The surface of Protein NATD1 that this minibinder covers is built mostly from strands and loops, and it mixes hydrophobic side chains with polar and charged ones. Everything said here about binding is inferred from predicted structures, and neither the structures nor the outcomes were measured.

Target sequence: MLEIRHKDDGKKGEFYIGEEGHHLAEMAYTWAGENMLIIDHTVVEDELRGQSVGRKLLDQVVEMARSKNVKIIPLCPFSKSVFDKDQSIHDKIHEKEYMQFQHVDNQQKGEFYFDNEQGKRIAEISYLWHGEHQIIANHTWVDDSLRGQGIARQLLDTLVEFAREKQLKIVPTCSYVEVMFRRDKSFVDVKA

Starting binder, 91 residues: MTERQARELYNRFMRYLRRKGVRPSDEIMGRRFEEYLEEYGGLTLRDFAAVLRVMFRQYAREYPDDVPPGSDISDDEILDRLDEIAEEIEQ

Predicted structure:
Amino acid sequence: MLEIRHKDDGKKGEFYIGEEGHHLAEMAYTWAGENMLIIDHTVVEDELRGQSVGRKLLDQVVEMARSKNVKIIPLCPFSKSVFDKDQSIHDKIHEKEYMQFQHVDNQQKGEFYFDNEQGKRIAEISYLWHGEHQIIANHTWVDDSLRGQGIARQLLDTLVEFAREKQLKIVPTCSYVEVMFRRDKSFVDVKA
Amino acid sequence: MTERQARELYNRFMRYLRRKGVRPSDEIMGRRFEEYLEEYGGLTLRDFAAVLRVMFRQYAREYPDDVPPGSDISDDEILDRLDEIAEEIEQ
């Protein structure tokens, strides 16, 4: 078993295999605020391929984060991929709070939405039925108080999940959905 | 944080880099800023500042010609400057 070493200067750190100045593998991170760390990058040289070294390094970061009660933002592609696939590390390590949207559908149109405690609408994505197998995504809106919090993406993900469950295609007529479908190929299966 | 605060932090950071002689692509950095703002806009401004630092480090690895070796911008200096800007904006 390869020995994983650790260094941390209070602002940033890394877990690595090899010698100072000659790392065969490493996962580097940056501390953020009081309760968060950001995984910056992961490198594993070819000699170590096939030994799950990237995952072993990530497990060390996760263990450290849990022991210190901090959250992880997995910005490097490898770590993000593991976090996206492995629900067992989603507990308090990477806290991304999703709104629980309400859903109404009268078989001609529908929407996913969130109302605040005063009953004011503050987030919505709406659609119109177009035949039995298509919906037209015609409106996406988030109140200014929620801008910059990823709520529009959460609305879109919710609509896409609904479409996948019902085997529908989405015609994107609102600008947000149209732009997102153009930028992200993961939506190809629901794109009309 | 608010979207206005995030944009001000980004704009001041880009000006800081330019003052240090670093000229990253406005198009590439701007696109990545918008993507990270959309995904991580729920963070505090100080925590988002750390995201911007990592964004720049990733950029520098991909486009080393835009970050001349003689620019002498250390990771610690960048982090300190972003924290200072975030504090100024929150006041």
């Amino acid at each position: 078993m390869l020995e994983i070493r650790h260094k941390d200067d209070g602002k940033k750190g890394e877990f690595y295999i090899g010698e100072e100045g000659h790392h065969l593998a490493e996962m580097a991170y940056t501390w953020a605020g009081e309760n968060m760390l950001i995984i910056d990058h992961t490198v594993v040289e070819d000699e170590l391929r096939g030994q799950s070294v990237g995952r072993k390094l990530l497990d060390q970061v996760v263990e450290m984060a849990r022991s210190k009660n901090v959250k992880i933002i997995p910005l490097c592609p490898f770590s993000k991929s593991v976090f996206d696939k492995d629900q067992s590390i989603h507990d308090k390590i990477h806290e991304k709070e999703y709104m629980q949207f309400q859903h109404v559908d009268n078989q001609q149109k529908g929407e996913f939405y969130f109302d605040n405690e005063q009953g004011k609408r503050i987030a919505e994505i709406s659609y119109l039925w177009h035949g039995e197998h298509q919906i037209i995504a015609n409106h996406t809106w988030v109140d200014d108080s929620l801008r910059g919090q990823g709520i529009a993406r959460q609305l879109l993900d919710t609509l896409v999940e609904f479409a996948r469950e019902k085997q529908l295609k989405i015609v994107p007529t609102c600008s947000y959905v149209e732009v997102m479908f153009r930028r992200d190929k993961s939506f190809v299966d629901v794109k009309a | 944080m608010t979207e206005r605060q995030a944009r001000e932090l980004y704009n001041r950071f880009m000006r800081y880099l330019r003052r240090k002689g670093v000229r990253p692509s406005d198009e590439i950095m701007g696109r990545r800023f918008e993507e990270y703002l959309e995904e991580y806009g729920g963070l505090t401004l100080r925590d988002f500042a750390a995201v911007l630092r990592v964004m720049f480090r990733q950029y520098a690895r991909e486009y080393p010609d835009d970050v001349p070796p003689g620019s002498d911008i250390s990771d610690d200096e960048i982090l300190d400057r972003l924290d200072e800007i975030a504090e100024e904006i929150e006041q």

Each round edits the incumbent, the best design so far, and is judged against it. The first incumbent is the starting binder, which cannot be placed on the target with confidence.

Problem 1. Is this binder improved by L37H in helix 2 together with Q58Y in helix 3?

Solution. It appears not; predicted binding worsens. One edit makes a hydrophobic side chain more polar, and the other swaps an amide for a bulky ring. Neither design docks reliably, so contacts cannot explain the loss or assign it to one edit.

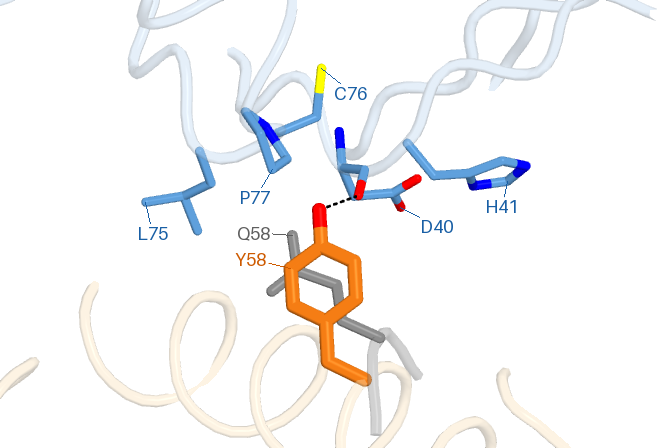
Binder edit Q58Y, with the old side chain in gray, the new one in orange, and target residues including D40, H41 and L75 in blue. Dashes in these pictures mark polar contacts in a single prediction; the text goes by what most predictions agree on, which may be fewer bonds.

Problem 2. Is A50E, in helix 3, positive, negative or null for affinity?

Solution. Null, according to the prediction. The variant does find a definite placement, with the glutamate resting against target A32, but the longer, charged side chain brings no clear advantage. The incumbent keeps its alanine.

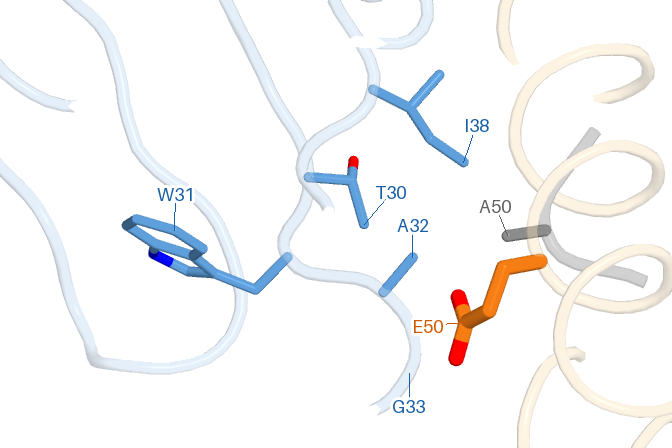
Binder edit A50E with target T30, W31, A32, G33 and I38.

Problem 3. What's the binding verdict on R61H, in helix 3?

Solution. Unfavorable: weaker binding is predicted. Histidine has less reach than arginine and is usually uncharged. Either difference could matter, but both placements are too uncertain to point to a lost contact.

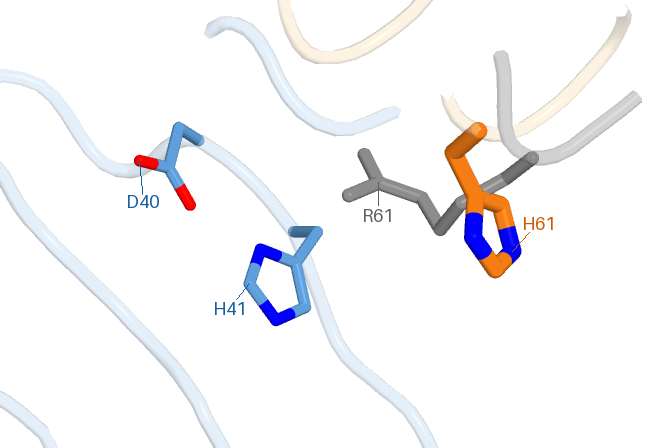
Binder edit R61H with target D40 and H41.

Problem 4. Does pairing R57V in helix 3 with D75A in helix 4 help, hurt or make no difference?

Solution. It makes no real difference to computed binding. Two charged side chains become small and nonpolar, and the binder's position remains unresolved. Neither edit is kept.

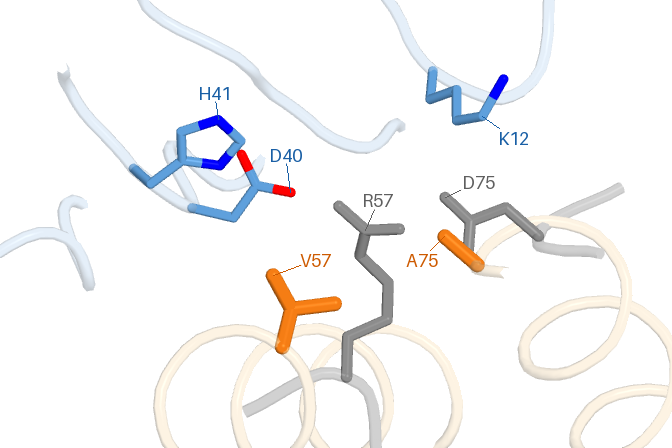
Binder edits R57V and D75A with target K12, D40 and H41.

Problem 5. Is this binder improved by E39W, in helix 2?

Solution. It appears not; the prediction hardly changes. Tryptophan offers a broad ring where glutamate offers a charge, but neither version settles onto the target, so there is no sign that the ring finds a partner.

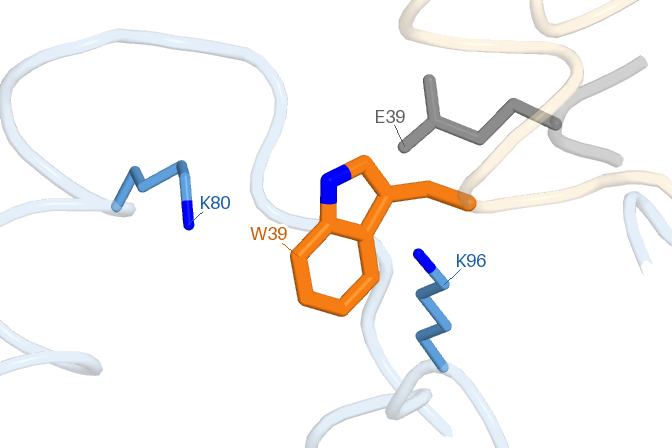
Binder edit E39W with target K80 and K96.

Problem 6. Taken together, are Y40W in helix 2 and Q58D in helix 3 positive, negative or null for affinity?

Solution. Negative, the prediction suggests, with no dependable contacts to say why. Both rounds that replace binder Q58 have now lost ground. That hints at a role for the glutamine, although a second edit could be responsible each time.

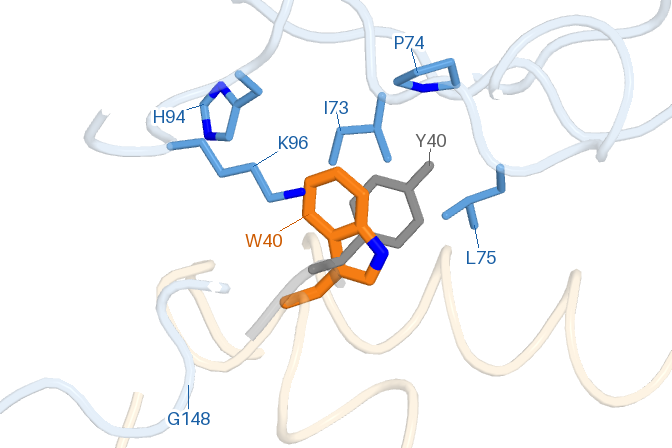
Binder edit Y40W with target I73, L75, H94 and K96.

Problem 7. What's the binding verdict on G42D, in the loop after helix 2, combined with V51I in helix 3?

Solution. Favorable: stronger binding is predicted, and both edits enter the incumbent. The previously unplaced binder now has a clear position. Its D42 hydrogen-bonds to target H94 and lies against K96, while its I51 nestles among target I38, I73 and L75. The extra carbon of isoleucine may fill out that hydrophobic patch, and aspartate offers a polar side chain that glycine lacks. Since the edits arrive together, neither can claim the gain alone.

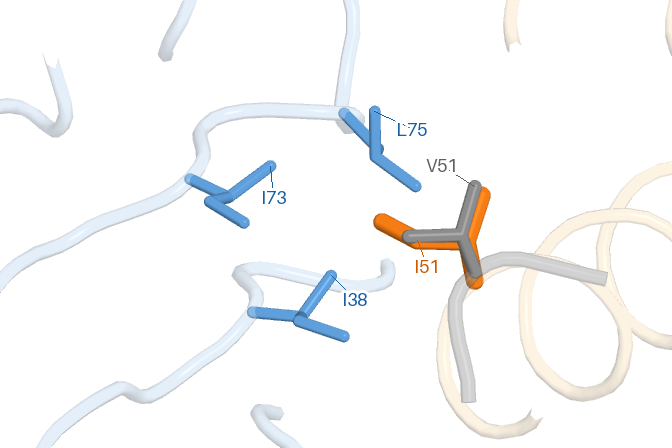
Binder edit V51I with target I38, I73 and L75.

Problem 8. Does E3K, in helix 1, help, hurt or make no difference?

Solution. It is predicted to be neutral and is not kept. The glutamate only grazes target R147 and G148, and the lysine only grazes G148. With so little contact, even a charge reversal probably has little to act on.

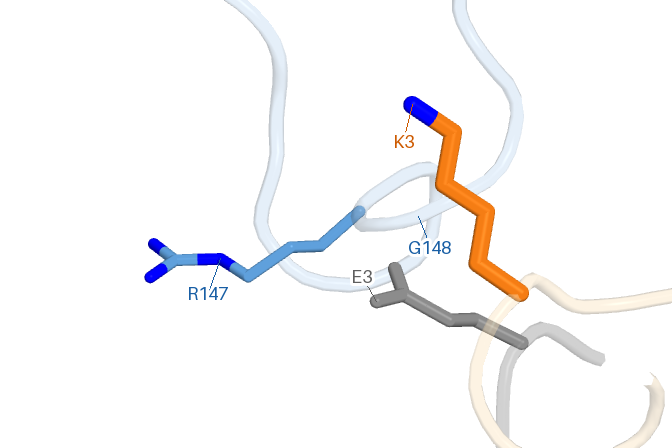
Binder edit E3K with target R147 and G148.

Problem 9. Is this binder improved by E38Q and Y40R, both in helix 2?

Solution. It appears not; modelled binding worsens. In the incumbent, E38 makes a backbone hydrogen bond to target K96, and Y40 lies against target I73, L75 and H94. The variant no longer docks convincingly. A backbone bond should tolerate a similar side chain, so the likelier cause is trading an aromatic ring for a charge beside hydrophobic residues, though this round does not separate the edits.

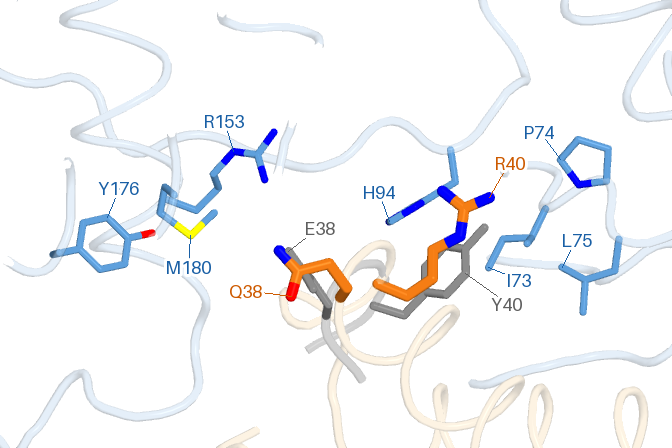
Binder edits E38Q and Y40R with target residues including I73, L75 and H94.

Problem 10. Is D76Q, in helix 4, positive, negative or null for affinity?

Solution. Most likely null, going by the prediction. The aspartate forms a salt bridge with target K12, whereas the glutamine merely brushes K11. Binder R53 also stops packing against target T30. Neither lost contact seems essential, perhaps because water readily replaces a surface charge pairing. D76 stays.

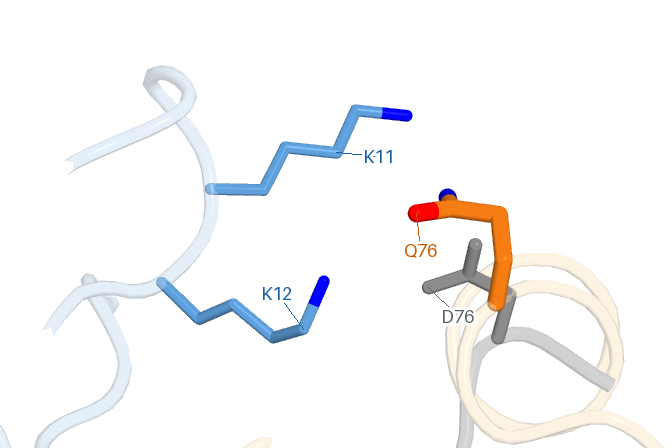
Binder edit D76Q with target K11 and K12.

Problem 11. What's the binding verdict on D47Q, in helix 3?

Solution. Very favorable: much stronger binding is predicted, and Q47 joins the incumbent. Both side chains sit against target A32 and M36, and glutamine actually gives up a hydrogen bond to the backbone of target G33. The new contacts appear elsewhere: binder L43 meets target I73, binder R53 forms a salt bridge with target D40, and binder R57 packs against that same aspartate. Holding a charge against nonpolar residues is costly, so a neutral amide plausibly lets the whole face seat better.

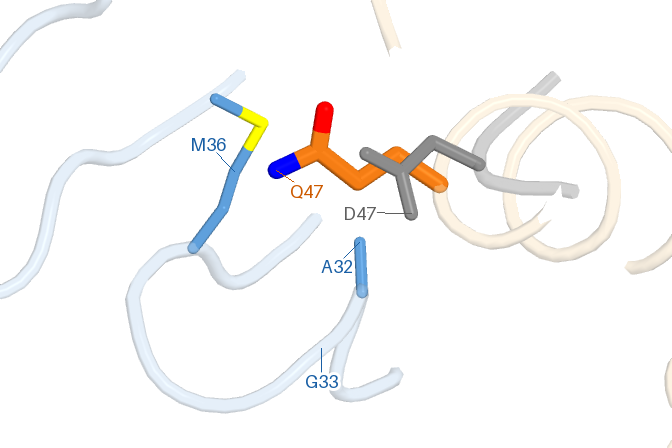
Binder edit D47Q with target A32, G33 and M36.

Problem 12. Does pairing R57N in helix 3 with D76P in helix 4 help, hurt or make no difference?

Solution. The computed effect is neutral, and the incumbent stands. Asparagine replaces the arginine's packing and salt bridge at target D40 with a hydrogen bond. Proline makes no lasting contact, which removes both the bridge to target K12 and a close approach to the like-charged target D9. The lost attraction and the lost repulsion may roughly cancel.

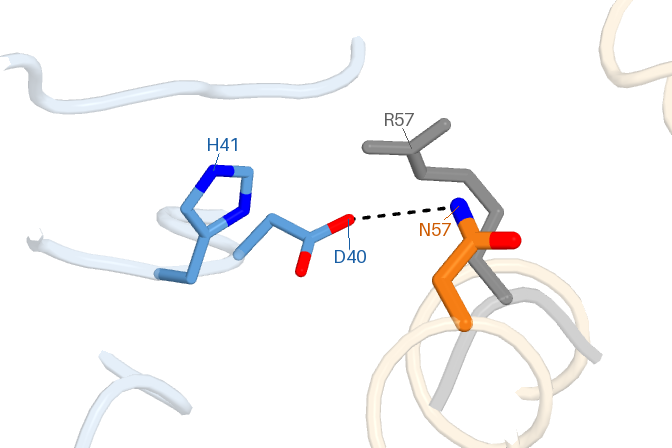
Binder edit R57N with target D40 and H41.

Problem 13. Is this binder improved by the loop edit V22A together with R57K in helix 3?

Solution. It appears not; predicted binding is about the same. Binder position 22 has no persistent contact with the target in either form, and lysine preserves the salt bridge to target D40. Binder Q47 gains a hydrogen bond to target N35 without evident benefit. Neither edit carries forward.

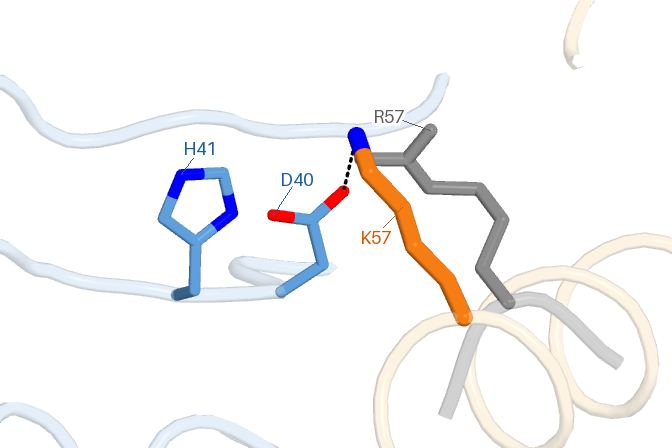
Binder edit R57K with target D40 and H41.

Problem 14. Taken together, are Y36H in helix 2 and R53F in helix 3 positive, negative or null for affinity?

Solution. Positive, according to the prediction, and both pass into the incumbent. Histidine leans on target L75, as tyrosine does. Phenylalanine keeps the packing against target T30 but gives up the arginine's hydrogen bond to it and the salt bridge to target D40. Meanwhile binder D75 comes against target K12, and binder L79 leaves target K11. These contacts do not readily explain the gain, and either edit could be its source.

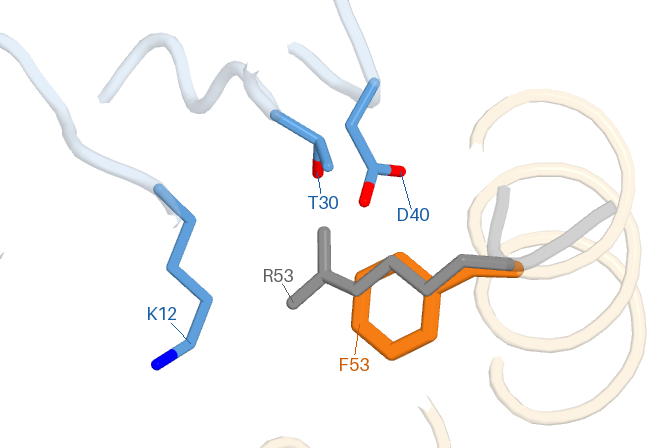
Binder edit R53F with target K12, T30 and D40.

Problem 15. What's the binding verdict on I51M, in helix 3?

Solution. Indifferent: no real change is predicted. Methionine covers target I38, I73 and L75 just as isoleucine does, which suggests that the patch accepts either a flexible or a branched hydrophobic side chain of this size. I51 stays.

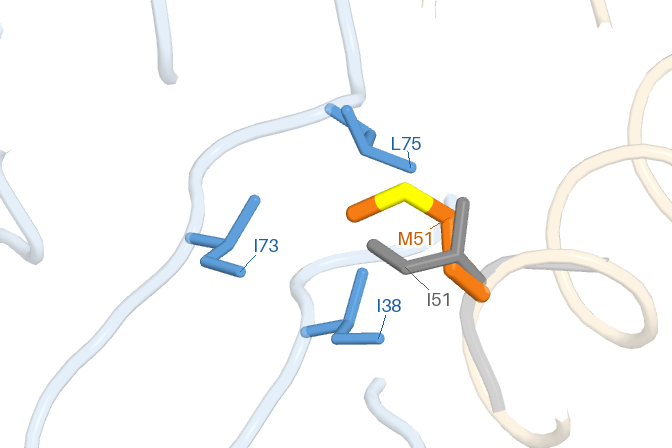
Binder edit I51M with target I38, I73 and L75, the old binder superimposed on the new pose.

Problem 16. Does F53L, in helix 3, help, hurt or make no difference?

Solution. It is neutral for modelled binding, so F53 remains. Leucine only skims target T30, where phenylalanine makes fuller contact. The aromatic ring therefore seems dispensable, a reason for caution about crediting its packing with the gain in round 14.

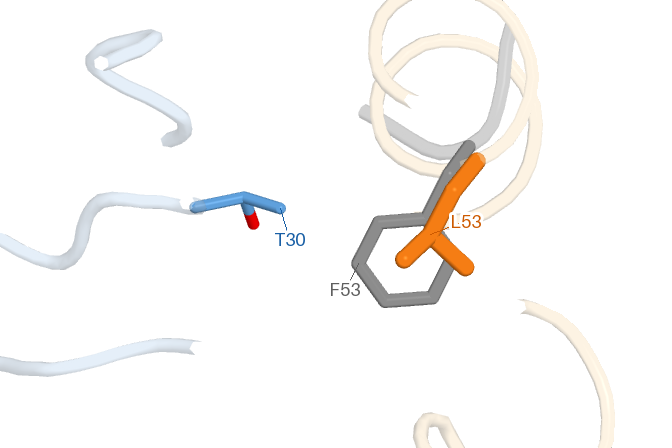
Binder edit F53L with target T30.

Problem 17. Is this binder improved by V54I, in helix 3?

Solution. It appears not; predicted binding worsens. Valine fits against target I38, D40 and L75. Isoleucine keeps those neighbors and adds target T30, but binder R61 loses its hydrogen bond to target H41. The extra carbon may crowd an already snug site and shift the helix, so touching more of the target need not be an advantage.

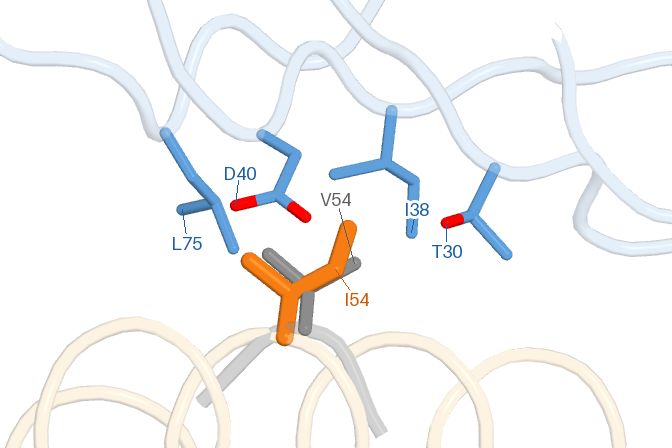
Binder edit V54I with target T30, I38, D40 and L75.

The best design overall is the incumbent from round 14, carrying Y36H, G42D, D47Q, V51I and R53F. Its interface is modelled with confidence, and it is predicted to bind far better than the start.

Final sequence: MTERQARELYNRFMRYLRRKGVRPSDEIMGRRFEEHLEEYGDLTLRQFAAILFVMFRQYAREYPDDVPPGSDISDDEILDRLDEIAEEIEQ

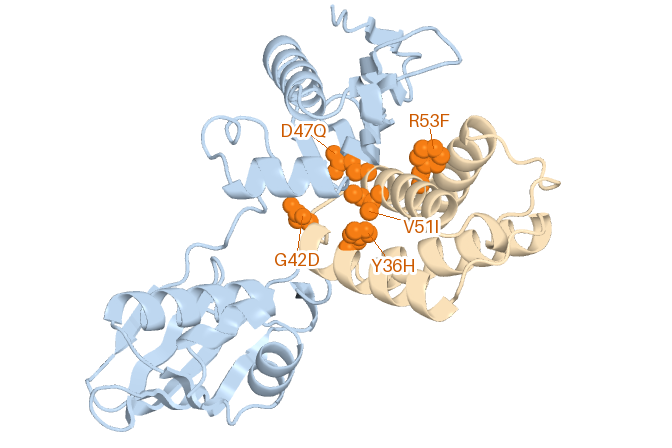
The whole final complex, with the target in pale blue, the binder in pale orange and the side chains that differ from the start as orange spheres.

The predictions favor a binder that covers target I38, I73 and L75 with hydrophobic side chains from helix 2, helix 3 and the loop between them. On the binder, that means tyrosine at 40, leucine at 43, isoleucine or methionine at 51 and a compact valine at 54, with H36 also touching the patch. The clearest single preference is for neutral glutamine over aspartate at binder position 47, beside target A32 and M36.

Polar contacts surround this core. Binder D42 hydrogen-bonds to target H94, binder Q58 reaches the backbone of target D40 and L75, and binder R61 engages target D40 and H41. There is more freedom at binder position 53, which takes phenylalanine or leucine, and at 57, where arginine, lysine and asparagine all reach target D40. Binder positions 3 and 76 seem to matter little.

The predictions argue against extra bulk at binder position 54, histidine at 61 and a return to aspartate at 47. They also discourage replacing binder Y40 or Q58, though less firmly, because those residues change only in paired edits.